The target is a bacterial phosphoglycolate phosphatase.

Target sequence: MRFEGVIFDLDGTLADTLEDLADSMNRVLALQGFPVHSYDAYRYFIGKGIKNLVAETLPPDKRSKEYVARSYELIIADYCKNYLVKTRLYDGIADLVNRLRGHGVKLAVFSNKPDDLTKRIVEALMGTESFEMVLGAQAGMPVKPDPVGALLISTHLGIAPGNILYLGDTDIDMMTANNAGMFAVGALWGFRTKDELLANGARAVIGHPLEMLQIMGI

Starting binder sequence: NEKIEELREELFEKYRDYKKAVKEAKEFAKKHGTDSPEYKELDDEVDEKAEEVIEALKKVQKQ

Structure prediction before any mutation:
């Protein structure tokens, strides 16, 4: 199987963003007098976008439009200032990206995180020149698991979906890859378990980023 | 091949128009908020351009 391109998820795949997102959301919850959540719980809150994160972390009886809108504004303000406190690339990611580029593989990032924040994080951690395209959530367009964003990337790269490997760490990523006709690879170092990834259509799972080179035959 | 390149160029043009609309709506919202008829028109333009991108993408996908 010959892969000419790779799409990476950001949260839980390229970068360990869990604690900064959780810390920002927990500050917003605490400010409003609401219960906070453990880091383990955030493994399941993250991945469907920040608006979804807000909706799921608020108390069930405090999910009115007013509470969601207020909490969203508060977390965006907090997170825009605090997105790099604990956030780091996962071990092996920088090396993988360099090796893939050295083999002429075209790279892109695709995330449900707001587009500006996605670009800021990638720029800060790696520089956006490492990727042909960095795409976060697009206003007016559906988010993952809808394949539209992945297909935009496929078209931008000039690579058919069947020749693209999609690396992600959640069920949403596996569904996105399959909905786009791409080869789904599960990252075991991220937020979800091997069983969840396989149940949602992972074609392979890897425990360390450099294992991707074996899948690509390079 | 020549046909798919023309469709890709159309998609990229629609995407540039879309990004302009998004930028304009964001700049207006930052300065004036989102609670006005003027913002609603900008937001509607974003949705329209997004639909044009999706339709152009569908044409590419049929090739």
């Amino acid at each position: 199987m010959r892969f000419e391109g790779v799409i990476f998820d950001l949260d839980g795949t390229l970068a360990d963003t869990l604690e900064d997102l959780a810390d920002s959301m927990n500050r917003v919850l605490a400010l409003q007098g609401f219960p906070v959540h453990s880091y383990d719980a955030y493994r399941y809150f993250i991945g469907k976008g920040i608006k979804n994160l807000v909706a799921e972390t608020l108390p069930p009886d405090k999910r009115s439009k007013e509470y969601v809108a207020r909490s969203y504004e508060l977390i965006i303000a907090d997170y825009c200032k605090n997105y790099l406190v604990k956030t780091r690339l996962y071990d092996g990611i920088a090396d993988l990206v360099n090796r893939l580029r050295g083999h002429g593989v075209k790279l892109a990032v695709f995330s449900n995180k707001p587009d500006d924040l996605t670009k800021r994080i990638v720029e800060a951690l790696m520089g956006t020149e490492s990727f042909e395209m960095v795409l976060g959530a697009q206003a007016g367009m559906p988010v993952k698991p809808d394949p539209v964003g992945a297909l935009l990337i496929s078209t931008h790269l000039g690579i058919a979906p069947g020749n693209i490997l999609y690396l992600g760490d959640t069920d949403i990523d596996m569904m996105t890859a399959n909905n786009a006709g791409m080869f789904a690879v599960g990252a075991l170092w991220g937020f979800r378990t091997k069983d969840e990834l396989l149940a949602n259509g992972a074609r392979a799972v890897i425990g360390h980023p450099l294992e991707m080179l074996q899948i690509m035959g390079i | 091949n020549e046909k798919i390149e023309e469709l890709r160029e159309e998609l990229f043009e629609k995407y540039r128009d879309y990004k302009k609309a998004v930028k304009e709506a964001k700049e207006f919202a930052k300065k004036h908020g989102t609670d006005s008829p003027e913002y609603k028109e900008l937001d509607d333009e974003v949705d329209e351009k997004a639909e044009e991108v999706i339709e152009a993408l569908k044409k590419v996908q049929k090739q």

All structures here, and all judgments of whether a mutation strengthens, weakens or preserves binding, are computed rather than measured.

The first variant is V46→S/D47→T/L57→F, in the binder's second helix. In the starting design, V46 rests on target A139, D47 grazes target G140, and L57 lies against target V148, L151 and L152. With these mutations applied, binding is predicted to be greatly reduced. No reliable bound arrangement emerges, so contacts cannot tell us which mutation is responsible. The starting design remains the parent sequence, the one on which new mutations are made.

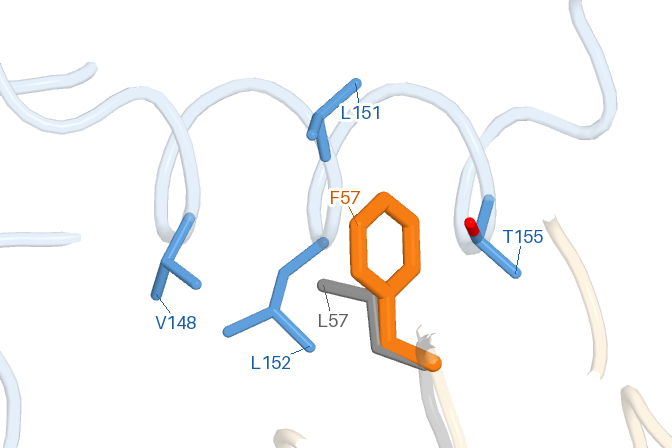
L57→F near target V148, L151, L152 and T155, with the variant laid onto the parent's pose (old side chain gray, new one orange, target residues blue). In every panel, a dashed line is a polar contact in that particular model; the description keeps to bonds found in a majority of the models.

I54→V shortens a second-helix side chain that touches target V148. With it, the binder's modelled hold on the target loosens sharply. Again the binder cannot be placed with confidence. Only one carbon has gone, which suggests that isoleucine's full reach matters at this hydrophobic spot, and I54 stays.

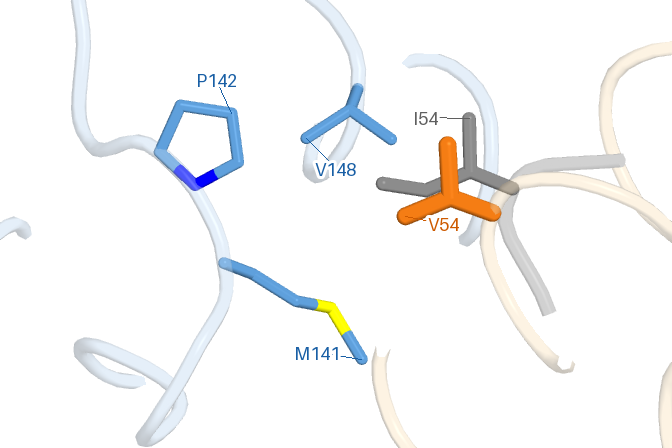
I54→V beside target M141, P142 and V148.

A50→S adds a hydroxyl one helical turn away, where alanine sits against target G140 and M141. If the binder takes on this mutation, its engagement will likely be severely impaired. Serine keeps only the M141 contact, while binder Y18 stops packing against target A139 and binder L57 leaves target L152. A polar group may be hard to accommodate so close to the target's loop. The mutation is dropped.

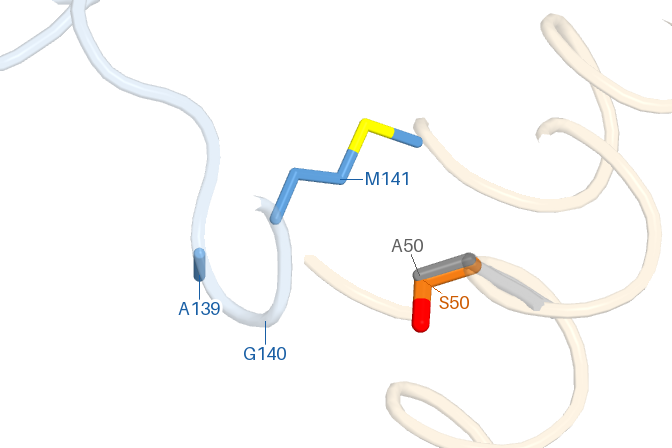
A50→S beside target A139, G140 and M141.

Y15→F/A50→V/V60→L involves both helices. Y15, in the first, hydrogen-bonds to target Q138, while A50 meets target G140 and M141, and V60 brushes target T155. Here the mutations lower predicted binding substantially and are discarded. F15 contacts target M141 and L152 but cannot make the hydrogen bond, and V50 and L60 keep their predecessors' partners. Binder K19 gains a bond to target Q138, yet binder Y18 and V46 lose their packing against target A139. The missing hydroxyl and the added bulk at position 50 are both plausible causes.

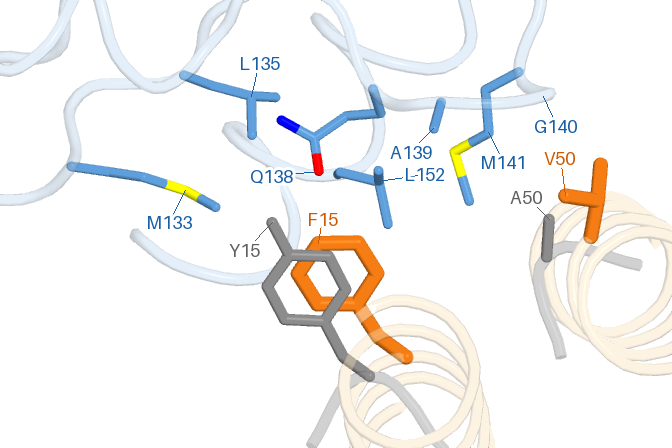
Y15→F/A50→V among target M133, L135, Q138, A139, G140, M141 and L152.

V60→E/Q61→H alters the end of the second helix, where V60 skims target T155 and Q61 leans on target L151. After these mutations, the computed affinity is higher, and the variant becomes the parent sequence. E60 packs against target T155 and hydrogen-bonds to it. H61 bonds to target T155 and the backbone of L151, and rests against L151 and P161. Binder Y15 and I54 also gain packing. The pair probably anchors the helix end through polar contacts, though neither residue can be credited separately.

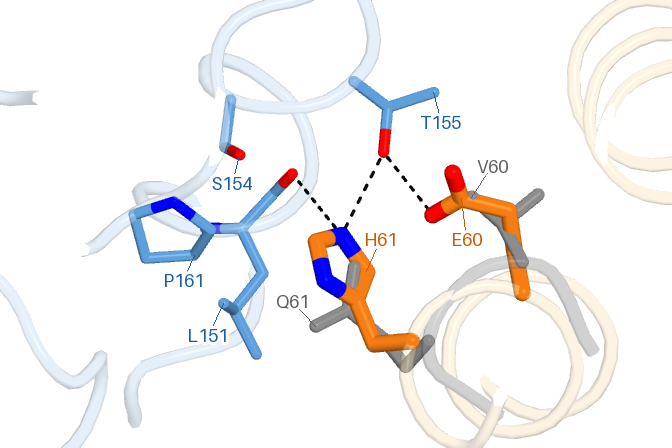
V60→E/Q61→H near target L151, S154, T155 and P161.

L11→A trims a first-helix leucine that lies on target L152 and T155. The model suggests that this leaves affinity higher than before, so A11 joins the parent sequence. Alanine hardly reaches T155. Binder R8 trades its hydrogen bond to the target T155 backbone for contact with target G158, and binder L57 exchanges target V148 and L151 for T155. These contacts do not clearly explain the gain, but a smaller residue may let its neighbors settle more comfortably.

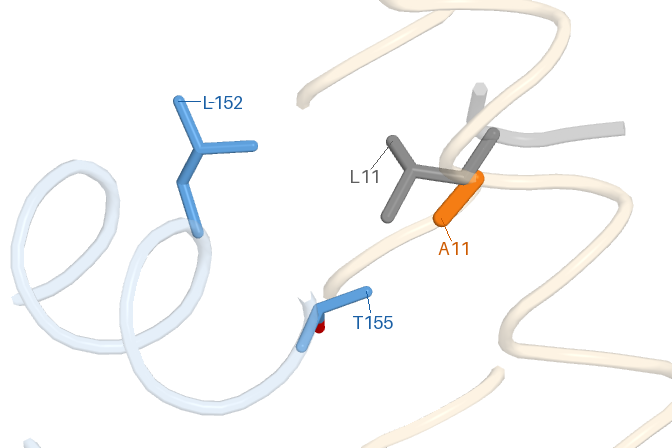
L11→A beside target L152 and T155.

R8→H/L57→W replaces R8, which touches target T155 and G158, and L57, which touches target L152 and T155. With both applied, binding is predicted to be much reduced, and neither is kept. No dependable complex emerges. Both variants with an aromatic residue at position 57 behave this way, hinting at limited room, although each carries other mutations too.

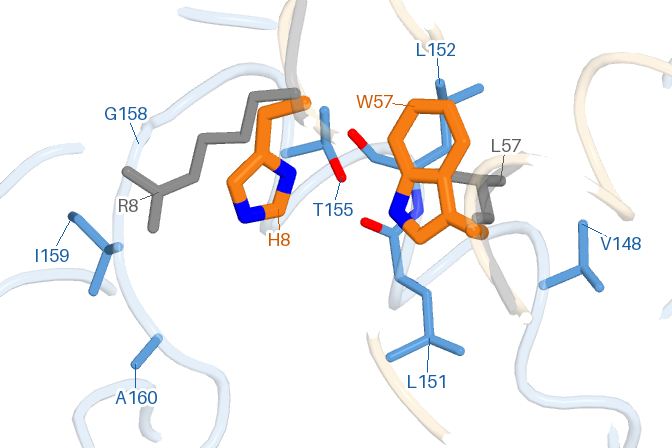
R8→H/L57→W laid onto the parent's pose, with target V148, L151, L152, T155, G158, I159 and A160.

Next comes F12→M/A50→G/H61→Q. F12, in the first helix, contacts target T155 and H156, A50 contacts target G140 and M141, and H61 engages target L151, T155 and P161. With this set, the predicted hold is essentially unchanged, so the parent sequence stands. M12 keeps phenylalanine's partners and adds target L152, and binder R8 bonds to the target G158 backbone. However, G50 only grazes the loop, and Q61 retains just the packing against L151. Gains and losses may cancel.

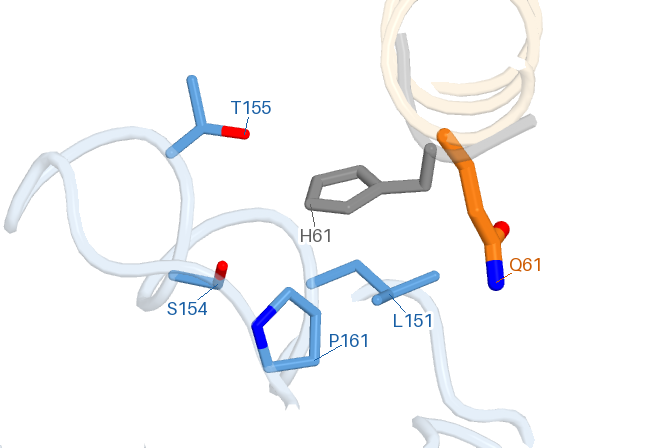
H61→Q near target L151, S154, T155 and P161.

V22→L enlarges a first-helix residue that has no lasting contact with the target. If the binder takes it on, engagement will likely be preserved at about the same level. Leucine just reaches target Q138 and A139, while binder I54 loses target M141. So light a touch seems to add little, and the parent sequence is retained.

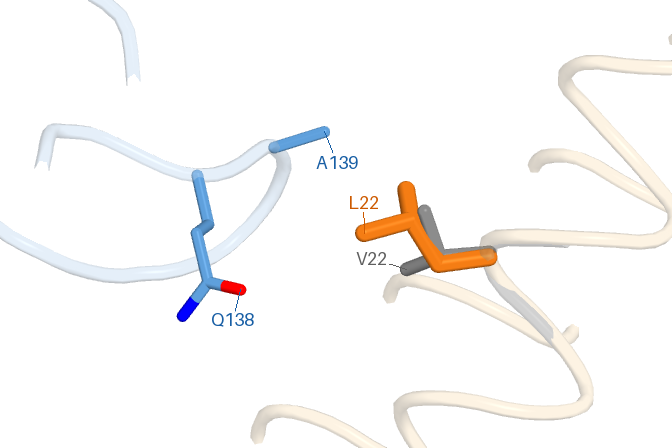
V22→L near target Q138 and A139.

Y15→L/V46→A shrinks a residue in each helix. Y15 lies against target M133, Q138 and L152 and hydrogen-bonds to Q138, while V46 rests on target A139. Here the mutations lower modelled binding steeply and are set aside. L15 keeps only L152, A46 has no stable partner, and binder R8, Y18 and I54 also lose contacts. Both replacements of Y15 accompany large losses, suggesting that its ring and hydroxyl work together, though neither was tested alone.

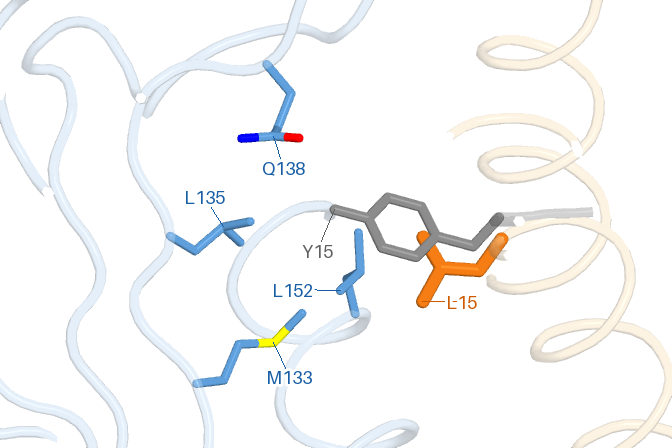
Y15→L among target M133, L135, Q138 and L152.

A11→L/E60→Q changes residues around target T155, which A11 scarcely touches and E60 both packs against and hydrogen-bonds to. After these mutations, the expected affinity is lower, so the parent sequence stays. L11 regains target L152 and T155, and binder R8 and L57 partly return to their earlier contacts. Q60 keeps the packing but loses the bond. Undoing the helpful L11→A could account for the decline, with the neutral amide, a weaker acceptor than carboxylate, perhaps contributing.

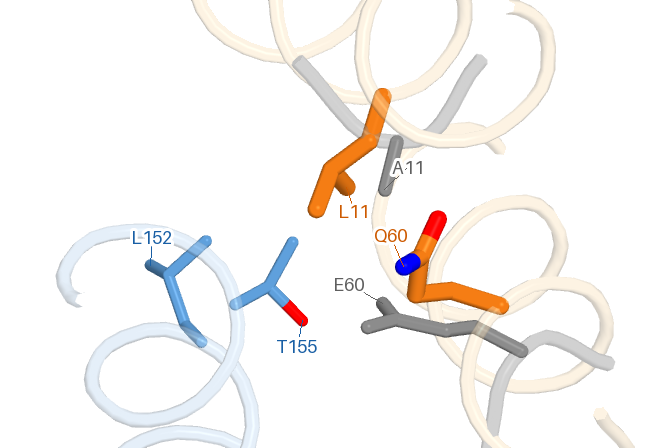
A11→L/E60→Q beside target L152 and T155.

F12→L/A50→F removes the ring that meets target T155 and H156 and adds one where alanine meets target G140 and M141. The model suggests that this leaves affinity far lower than before, and the variant is dropped. The binder shifts position: F50 contacts target Q138, M141 and L152, and L12 only skims T155. Binder Y15 moves from target M133 to T155 and H156, while binder R8 loses its packing. The large ring at position 50 probably pushes the binder out of place.

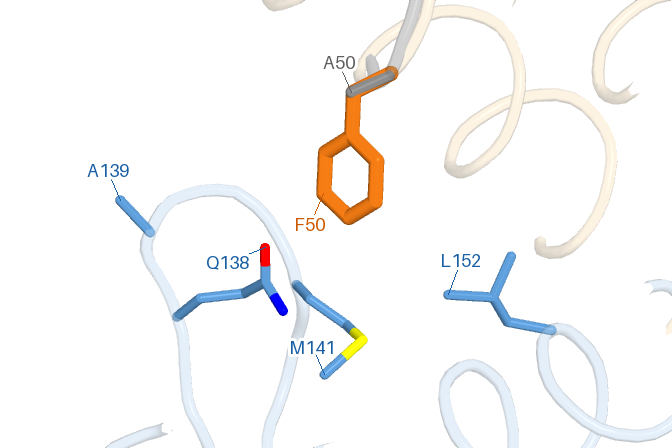
A50→F with target Q138, A139, M141 and L152, the parent binder laid onto the new pose.

F12→M/V22→L/A50→G combines mutations seen earlier. In the parent sequence, F12 touches target T155 and H156, V22 has no regular partner, and A50 touches target G140 and M141. With this combination applied, binding is predicted to be enhanced, making it the new parent sequence. M12 spans target L152, T155 and H156, while L22 and G50 lightly brush the target loop from Q138 to M141. Binder R8 bonds to the target G158 backbone, and binder K19 gains a salt bridge to target D115 and a hydrogen bond to Q138. Binder I54 loses target M141.

Flexible methionine may follow the target helix more closely while glycine leaves room for the loop. This variant differs from F12→M/A50→G/H61→Q in keeping H61 and adding L22, so either or both could explain why it fares better.

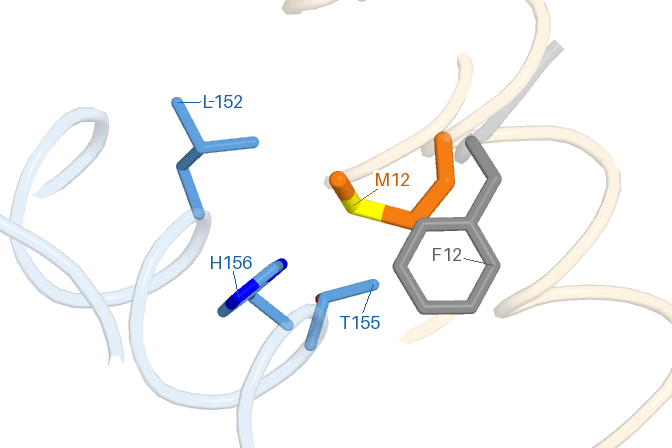
F12→M beside target L152, T155 and H156.

A11→I/Y18→Q changes two first-helix residues. A11 skims target T155, while Y18 rests against target Q138 and M141 and hydrogen-bonds to the A139 backbone. With these mutations, the modelled hold loosens greatly, and the parent sequence stands. I11 packs against T155, and Q18 keeps the backbone bond and M141 but loses Q138. Binder L57 gains target L151, but binder R8 and K19 lose their polar contacts. Renewed bulk at position 11, the missing ring at 18, or both may unsettle the first helix.

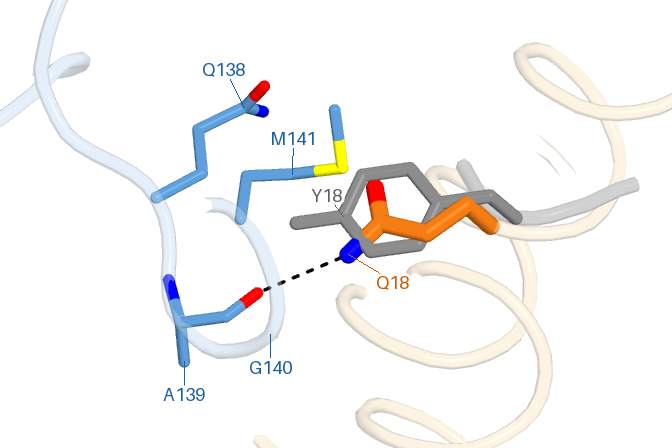
Y18→Q beside target Q138, A139, G140 and M141.

K19→L replaces the first-helix lysine that pairs with target D115 and hydrogen-bonds to target Q138. If the binder takes it on, engagement is expected to stay roughly the same, and the mutation is not carried forward. Leucine loses those polar interactions and only grazes Q138. They may be worth little overall, since charged groups must give up favorable contact with water to pair.

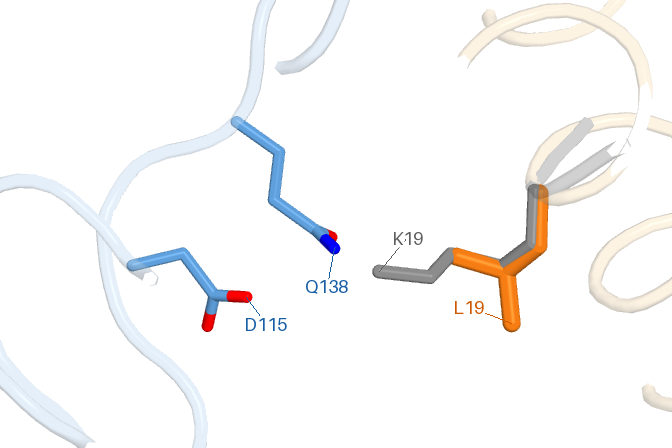
K19→L near target D115 and Q138.

The best design overall carries L11→A/F12→M/V22→L/A50→G/V60→E/Q61→H. It is predicted to bind far better than the starting design, with a confidently modelled interface.

Final binder sequence: NEKIEELREEAMEKYRDYKKALKEAKEFAKKHGTDSPEYKELDDEVDEKGEEVIEALKKEHKQ

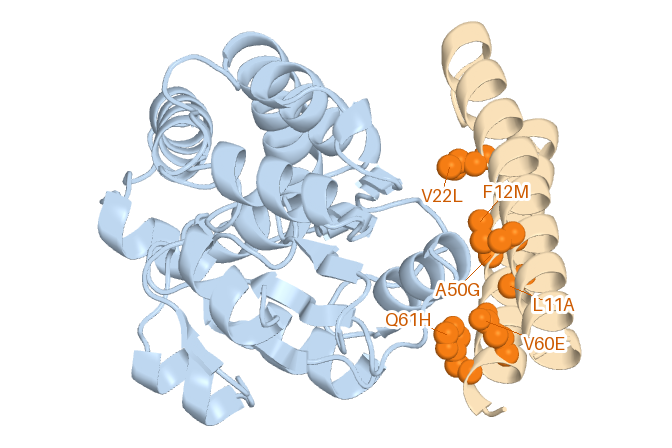
The whole final complex, with the target pale blue, the binder pale orange, and side chains that differ from the start as orange spheres.

Against this target, the predictions favor a binder that covers both the Q138 to P142 loop and the V148 to H156 helix. On the binder's first helix, they favor tyrosines at 15 and 18, which combine packing with hydrogen bonds to the loop, and methionine at 12 with arginine at 8 around target T155. On the second, they favor aliphatic side chains at 46, 54 and 57, especially isoleucine at 54, followed by glutamate at 60 and histidine at 61 to hydrogen-bond with target T155. Binder positions 11 and 50 do best when small, with alanine at 11 and alanine or glycine at 50, while the salt bridge from position 19 appears dispensable.

The predictions argue most directly against valine at 54, serine at 50 and leucine at 11. Larger residues at 50, aromatic rings at 57 and the loss of either tyrosine also look unfavorable, though that evidence comes from variants with several mutations.